# Substitutions in a minibinder against a VOC domain-containing protein

Our target is a VOC domain-containing protein from Planctomycetaceae.

Target sequence: MKGIGVRHTAIVVGSMETVLPFYRDLLEMEICAEFKDSSDYVQAITDVPGANIWTVNLKFVSGASIQLQQYLSHPQEAPASKSACDRGLNHIAVEVDNIDALYEKLKASGISFHAPPTVSTDGVAKVTYCRDPEGTMIELVEMLRSS

Starting binder: SEIRERLEEMSAQELFNLIERLLEQAGDDSELGRRVRRIAEDAGWENGEPIKDEEAMREIAFRIVEVLEEQ

This is the structural model for those sequences.
Amino acid sequence: MKGIGVRHTAIVVGSMETVLPFYRDLLEMEICAEFKDSSDYVQAITDVPGANIWTVNLKFVSGASIQLQQYLSHPQEAPASKSACDRGLNHIAVEVDNIDALYEKLKASGISFHAPPTVSTDGVAKVTYCRDPEGTMIELVEMLRSS
Amino acid sequence: SEIRERLEEMSAQELFNLIERLLEQAGDDSELGRRVRRIAEDAGWENGEPIKDEEAMREIAFRIVEVLEEQ
């Protein structure tokens, strides 16, 4: 038996109201489904007794998906920002069609960036790192090779 | 029916997972698969409008299963 593929990346958030606009409005992802679930099934598969989870499923135009989840039953403060060198899940890389325009849009909305978008040494990509409102690290990549 | 009864007992997460799986299996190269995809399209599944809650997902799942059982 083998793994077949990544179905989604899930991000647990402290505040859906704070985080959702980054993915929905700034990255212009489409919400596919939104629901709250406190079933025995959800509690069993997460091994979190009493779990009541607010889930928002979003997709990029490619079909790749992000799942945002807030545990309403287990409120948590937003975690401190992770360093780029911290172990574990590190970042999500998002391909974009105009990184400079998006950079200005995100900066105007208060999003922090590690550095401005920078062209790779071989000239094929332009890249920057930012953080969503709760510190999740997002790499933005525009592919530049077109002759 | 047994299928409708099971759908009534499924959680929101289970319903979402079921719909995603049924759409993956349907494809678009058969009449049955195209009918299944049309149900999702008519409900706005791929565009997210309207945003689907649990009851909407249960109805979408039931209509898809209903079509699959016709064959």
């Amino acid at each position: 038996m083998k793994g077949i593929g990544v179905r989604h990346t899930a991000i647990v958030v402290g505040s859906m109201e704070t985080v959702l606009p980054f993915y929905r409005d700034l990255l212009e992802m489409e919400i596919c489904a939104e629901f709250k679930d406190s079933s025995d099934y959800v509690q069993a598969i997460t091994d979190v007794p009493g779990a009541n989870i607010w889930t928002v499923n979003l997709k990029f135009v490619s079909g790749a998906s992000i799942q945002l989840q807030q545990y309403l039953s287990h409120p948590q403060e937003a975690p401190a920002s992770k360093s780029a060198c911290d172990r574990g899940l590190n970042h999500i890389a998002v391909e974009v069609d105009n990184i400079d325009a998006l950079y200005e849009k995100l900066k105007a909305s208060g999003i922090s960036f590690h550095a401005p978008p920078t062209v790779s040494t071989d000239g094929v990509a332009k890249v920057t790192y930012c953080r969503d409102p709760e510190g999740t690290m997002i790499e933005l990549v525009e592919m530049l090779r077109s002759s | 029916s047994e299928i409708r009864e099971r759908l009534e007992e499924m959680s929101a997460q289970e319903l979402f997972n079921l719909i995603e799986r049924l759409l993956e299996q349907a494809g678009d190269d058969s009449e049955l698969g195209r009918r299944v995809r049309r149900i999702a399209e008519d409900a706005g599944w791929e565009n997210g409008e309207p945003i689907k809650d649990e009851e909407a997902m249960r109805e979408i799942a039931f209509r898809i299963v209903e079509v699959l059982e016709e064959q």

Every effect on binding described here, like every structure, is computed rather than measured in a laboratory.

## Round 1: E14S+N47H+I51K

Our model estimates that this trio diminishes binding. In the starting binder, E14 rests against the target's Y41, N47 grazes its E30 and I31, and I51 leans on its I31 and E34. The variant cannot be placed reliably, so lost packing is only a possible explanation.

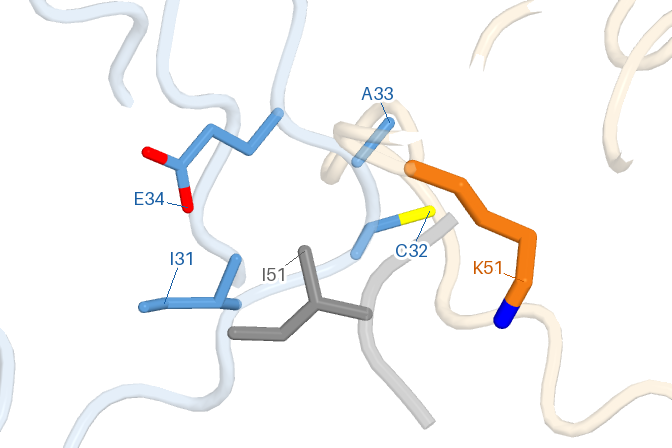
I51K overlaid on the earlier pose, with the old side chain gray, the new one orange and target residues I31, C32, A33 and E34 blue. In every panel, a dashed line is a polar contact in that particular model; the text follows the consensus of the predictions, so the two can differ.

## Round 2: I51K

On its own, I51K is predicted to leave binding about unchanged, although its pose is uncertain. That points toward E14S, N47H or the combination as the cause of the previous loss. The starting design remains the current lead.

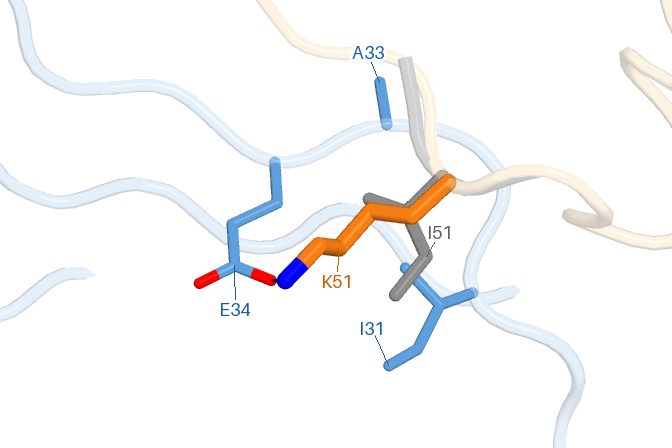
I51K beside target residues I31, A33 and E34.

## Round 3: E24D+E46P

Predicted affinity improves with this pair. The shorter D24 keeps the salt bridge to target R7, and binder E20 now pairs with that arginine too. Proline at loop position 46 trades a salt bridge with target K59 for packing against target C32 and K59. Either substitution could be responsible, and we carry both forward.

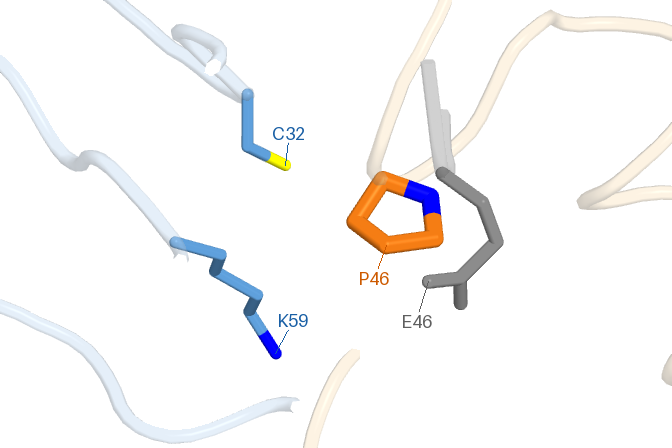
E46P beside target residues C32 and K59.

## Round 4: E49Q

In the model, E49Q seems not to matter for binding. Neither glutamate nor glutamine holds a steady target contact from this loop position, which may be why removing the charge does so little. We keep E49.

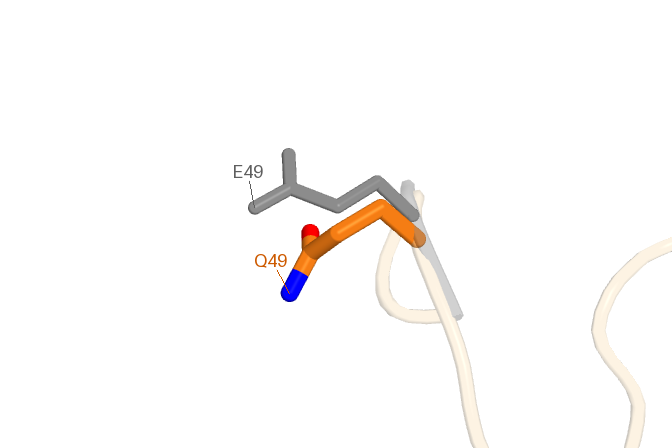
E49Q, with no target residue near enough to draw.

## Round 5: P50G

We estimate that P50G boosts binding. Proline has no lasting target contact, while glycine brushes target I31, C32 and A33. Next door, binder I51 gains backbone hydrogen bonds with target C32 and E34.

Glycine's flexibility plausibly lets the loop settle along that strand. This apparently outweighs losing E20's salt bridge to target K59, I51's packing against target I31 and K52's backbone bond to target C32. G50 joins the current lead.

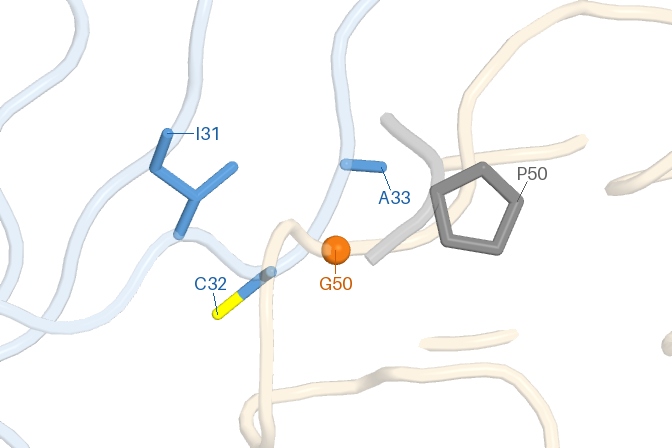
P50G, with the old binder overlaid on the new pose, beside target I31, C32 and A33.

## Round 6: W45M+P46K+K52N

Against the current lead, these substitutions are predicted to make a far poorer binder. Beforehand, W45 covers target C32 and A33, P46 meets target E30, and K52 skims target E34. No dependable pose emerges afterward. Losing the broad indole or the rigid proline might unsettle the loop, but we cannot separate the effects.

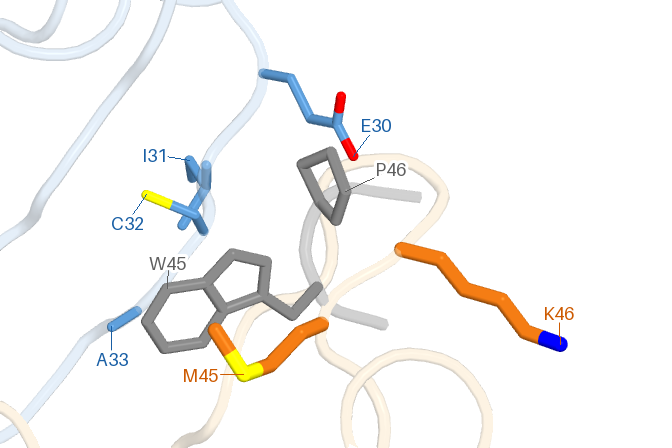
W45M+P46K beside target residues E30, I31, C32 and A33.

## Round 7: Q13M+I51V

Modelled affinity is compromised here. Like glutamine, M13 lies against target F35 and V42 and bonds through its backbone to target D37. V51 retains isoleucine's backbone bonds to target C32 and E34 and its packing with target A33. The contacts do not explain the loss, and we set the pair aside.

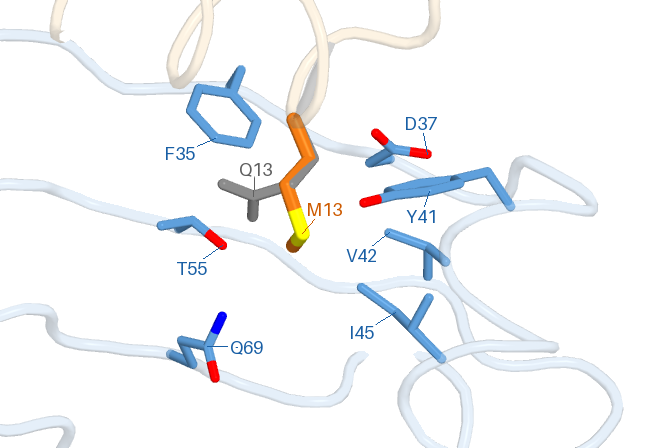
Q13M among target residues including F35, D37, Y41 and V42.

## Round 8: F16W

This substitution seems to hurt predicted binding badly. F16, on the binder's second helix, nestles against target A33, F35 and N57. With tryptophan, the model finds no convincing placement, suggesting that the larger ring system does not fit there.

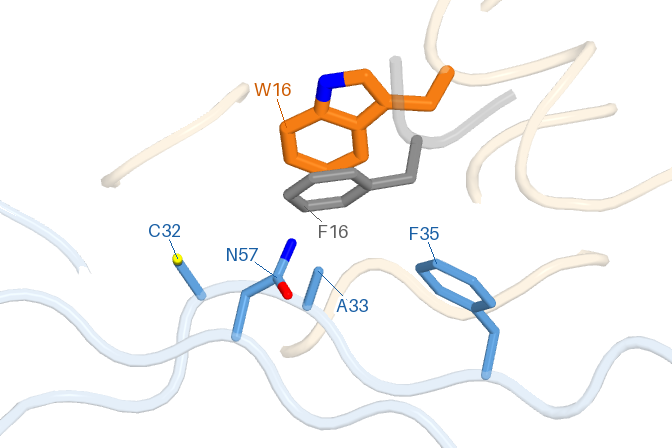
F16W beside target residues C32, A33, F35 and N57.

## Round 9: D53G

Our model estimates that D53G weakens binding. Both residues only graze target E34, but the neighbouring contacts shift. Binder K52 gains a backbone bond to target E34, while binder I51 loses its bond to target C32. Both change their packing, and binder W45 slips off C32. The trade appears unfavorable, and the current lead stands.

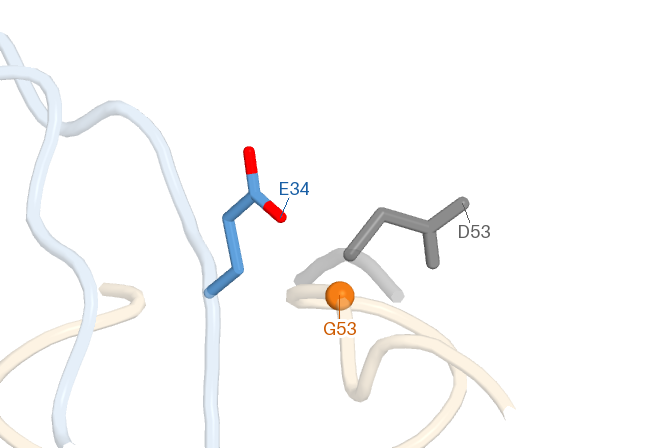
D53G beside target residue E34.

## Round 10: I51M+K52A

This pair is expected to leave us with a much poorer binder. In the current lead, I51 bonds to the target strand and sits against its A33, while K52 hardly reaches its E34. The variant has no trustworthy pose. Perhaps methionine supports an extended backbone less well than branched isoleucine, though K52A may also contribute.

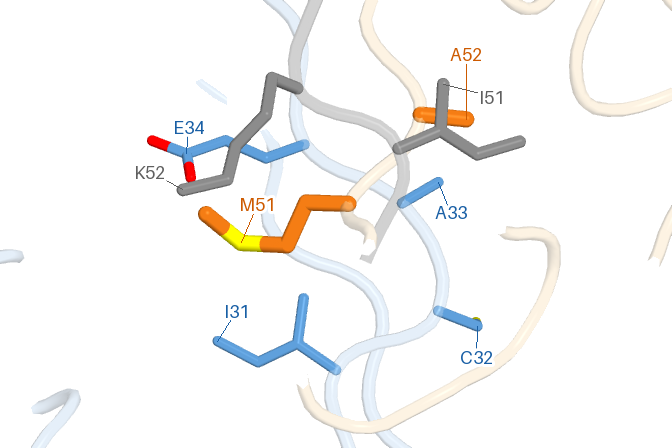
I51M+K52A beside target residues I31, C32, A33 and E34.

## Round 11: N17Q+M57G

Computed affinity is severely compromised. N17 makes only glancing contact with target Y41, whereas M57, on the fourth helix, presses against target F35. Glycine removes that hydrophobic side chain and tends to destabilize helices. That is a plausible cause, but we have neither a reliable pose nor a separate test.

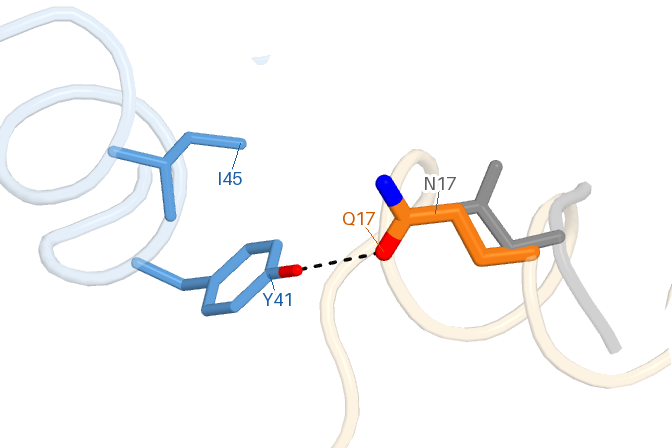
N17Q beside target residues Y41 and I45.

## Round 12: Q13M+N47S+I51V

Together, these seem to help binding in the model. M13 and V51 preserve their predecessors' contacts. Position 47, however, goes from brushing target E30 to forming a backbone hydrogen bond with target I31.

Because Q13M+I51V fares worse in round 7, N47S makes the difference in this background, probably by extending the pairing along the target strand. All three enter the current lead.

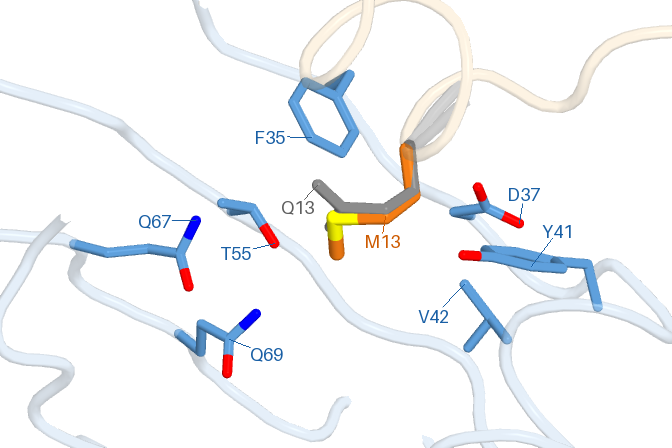
Q13M among target residues including F35, D37, Y41 and V42.

## Round 13: D53G+I60L

Our model estimates that this pair strengthens binding. Where aspartate merely grazes target E34, G53 makes a backbone hydrogen bond with it. Position 60 has no steady target contact before or after.

Recall that D53G alone is unfavorable in round 9, where G53 lacks this bond. The substitutions adopted since then, or I60L, may let glycine sit differently. We keep both.

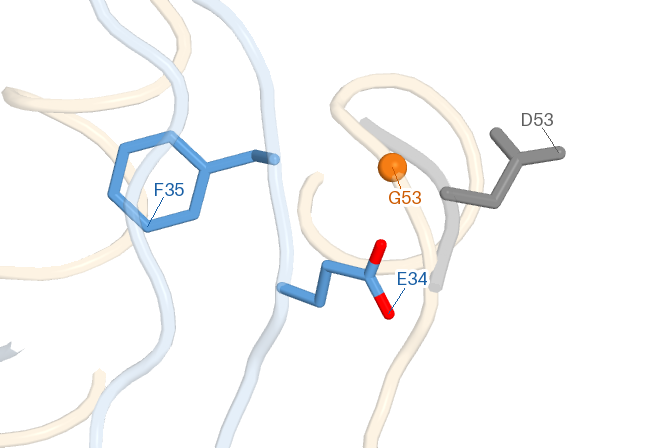
D53G beside target residues E34 and F35.

## Round 14: E14M+M57F

Compared with the current lead, we predict a poorer binder. Position 14 still meets target Y41, and position 57 still meets target A33 and F35, but binder V51 loses its packing against A33. The stiff phenyl ring might crowd that spot, or losing the glutamate might matter. We adopt neither.

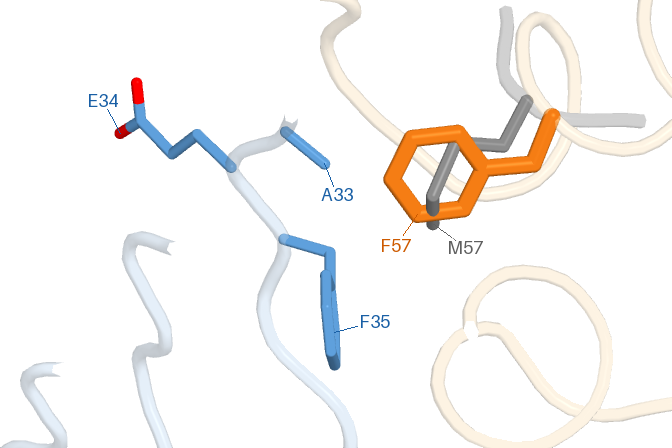
M57F beside target residues A33, E34 and F35.

## Round 15: S11V+A12H

Predicted affinity falls steeply. S11 hydrogen-bonds to target D37, while A12 tucks against target F35 and D37 and adds a backbone bond to the latter. Valine has no hydroxyl, and histidine needs more room than alanine. Either could disrupt this site, though the variant's placement is too uncertain to tell.

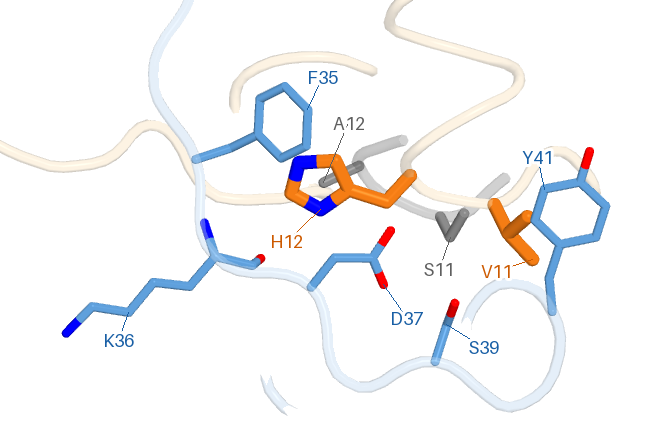
S11V+A12H near target residues including F35, K36 and D37.

## Round 16: E14A+G44D+M57R

This combination seems to do major harm to modelled binding, and it yields no clear pose. In the current lead, E14 contacts target Y41, G44 skims target I31 and C32, and M57 covers target A33 and F35. Trimming the first could cost packing, while the other substitutions would bring charges near largely nonpolar residues.

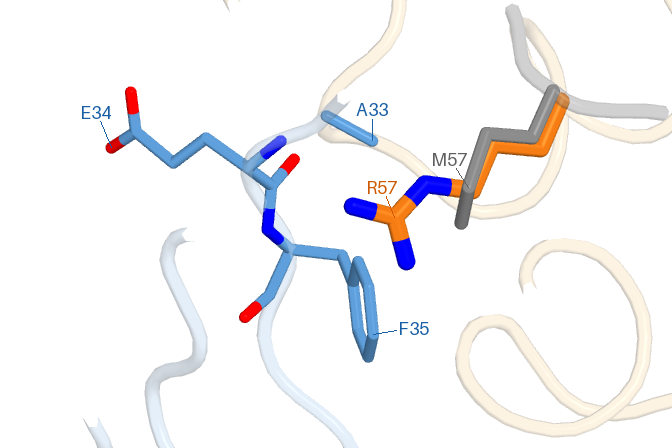
M57R overlaid on the earlier pose, beside target A33, E34 and F35.

## Round 17: E49K+G50P+F62R

We estimate that these substitutions greatly diminish binding. Position 49 loses its faint contact with target I31, and position 62 has no steady contact either way. P50 leans on target I31, where glycine only brushes I31 and C32. Meanwhile, binder V51 and M57 both lose their packing against target A33. Proline may constrain the loop, consistent with round 5, but the new positive charges could matter too.

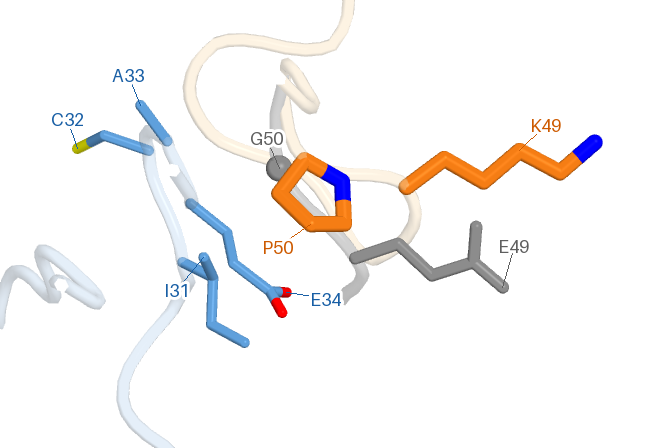
E49K+G50P beside target residues I31, C32, A33 and E34.

## Q13M+E24D+E46P+N47S+P50G+I51V+D53G+I60L

The best design comes from round 13. It is predicted to bind far better than the starting binder, with a confidently modelled interface.

Final binder: SEIRERLEEMSAMELFNLIERLLDQAGDDSELGRRVRRIAEDAGWPSGEGVKGEEAMRELAFRIVEVLEEQ

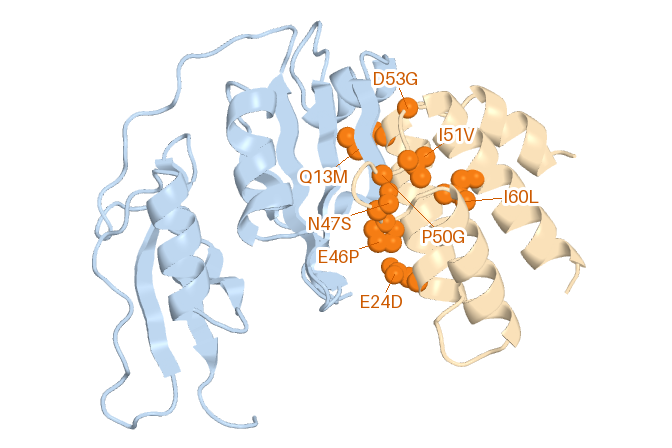
The whole final complex, with the target pale blue, the binder pale orange and side chains that differ from the start as orange spheres.

So what does this target want? The predictions favor a binder loop that pairs its backbone with the target strand, through S47 to target I31, V51 to target C32 and E34, and G53 to E34. Flexible G50 appears to support this pairing, while glycine's value at 53 depends on context. Binder W45 and P46 add nonpolar packing alongside.

Around target F35, the predictions favor a small A12, a long uncharged residue at 13, phenylalanine at 16 and a flexible, hydrophobic M57. They also retain binder S11 for hydrogen bonding to target D37, E14 against target Y41, and acids at 20 and 24 facing target R7.

They argue against tryptophan at 16. More tentatively, since these substitutions come in groups, they disfavor adding bulk at 12, replacing W45, or putting glycine, phenylalanine or arginine at 57.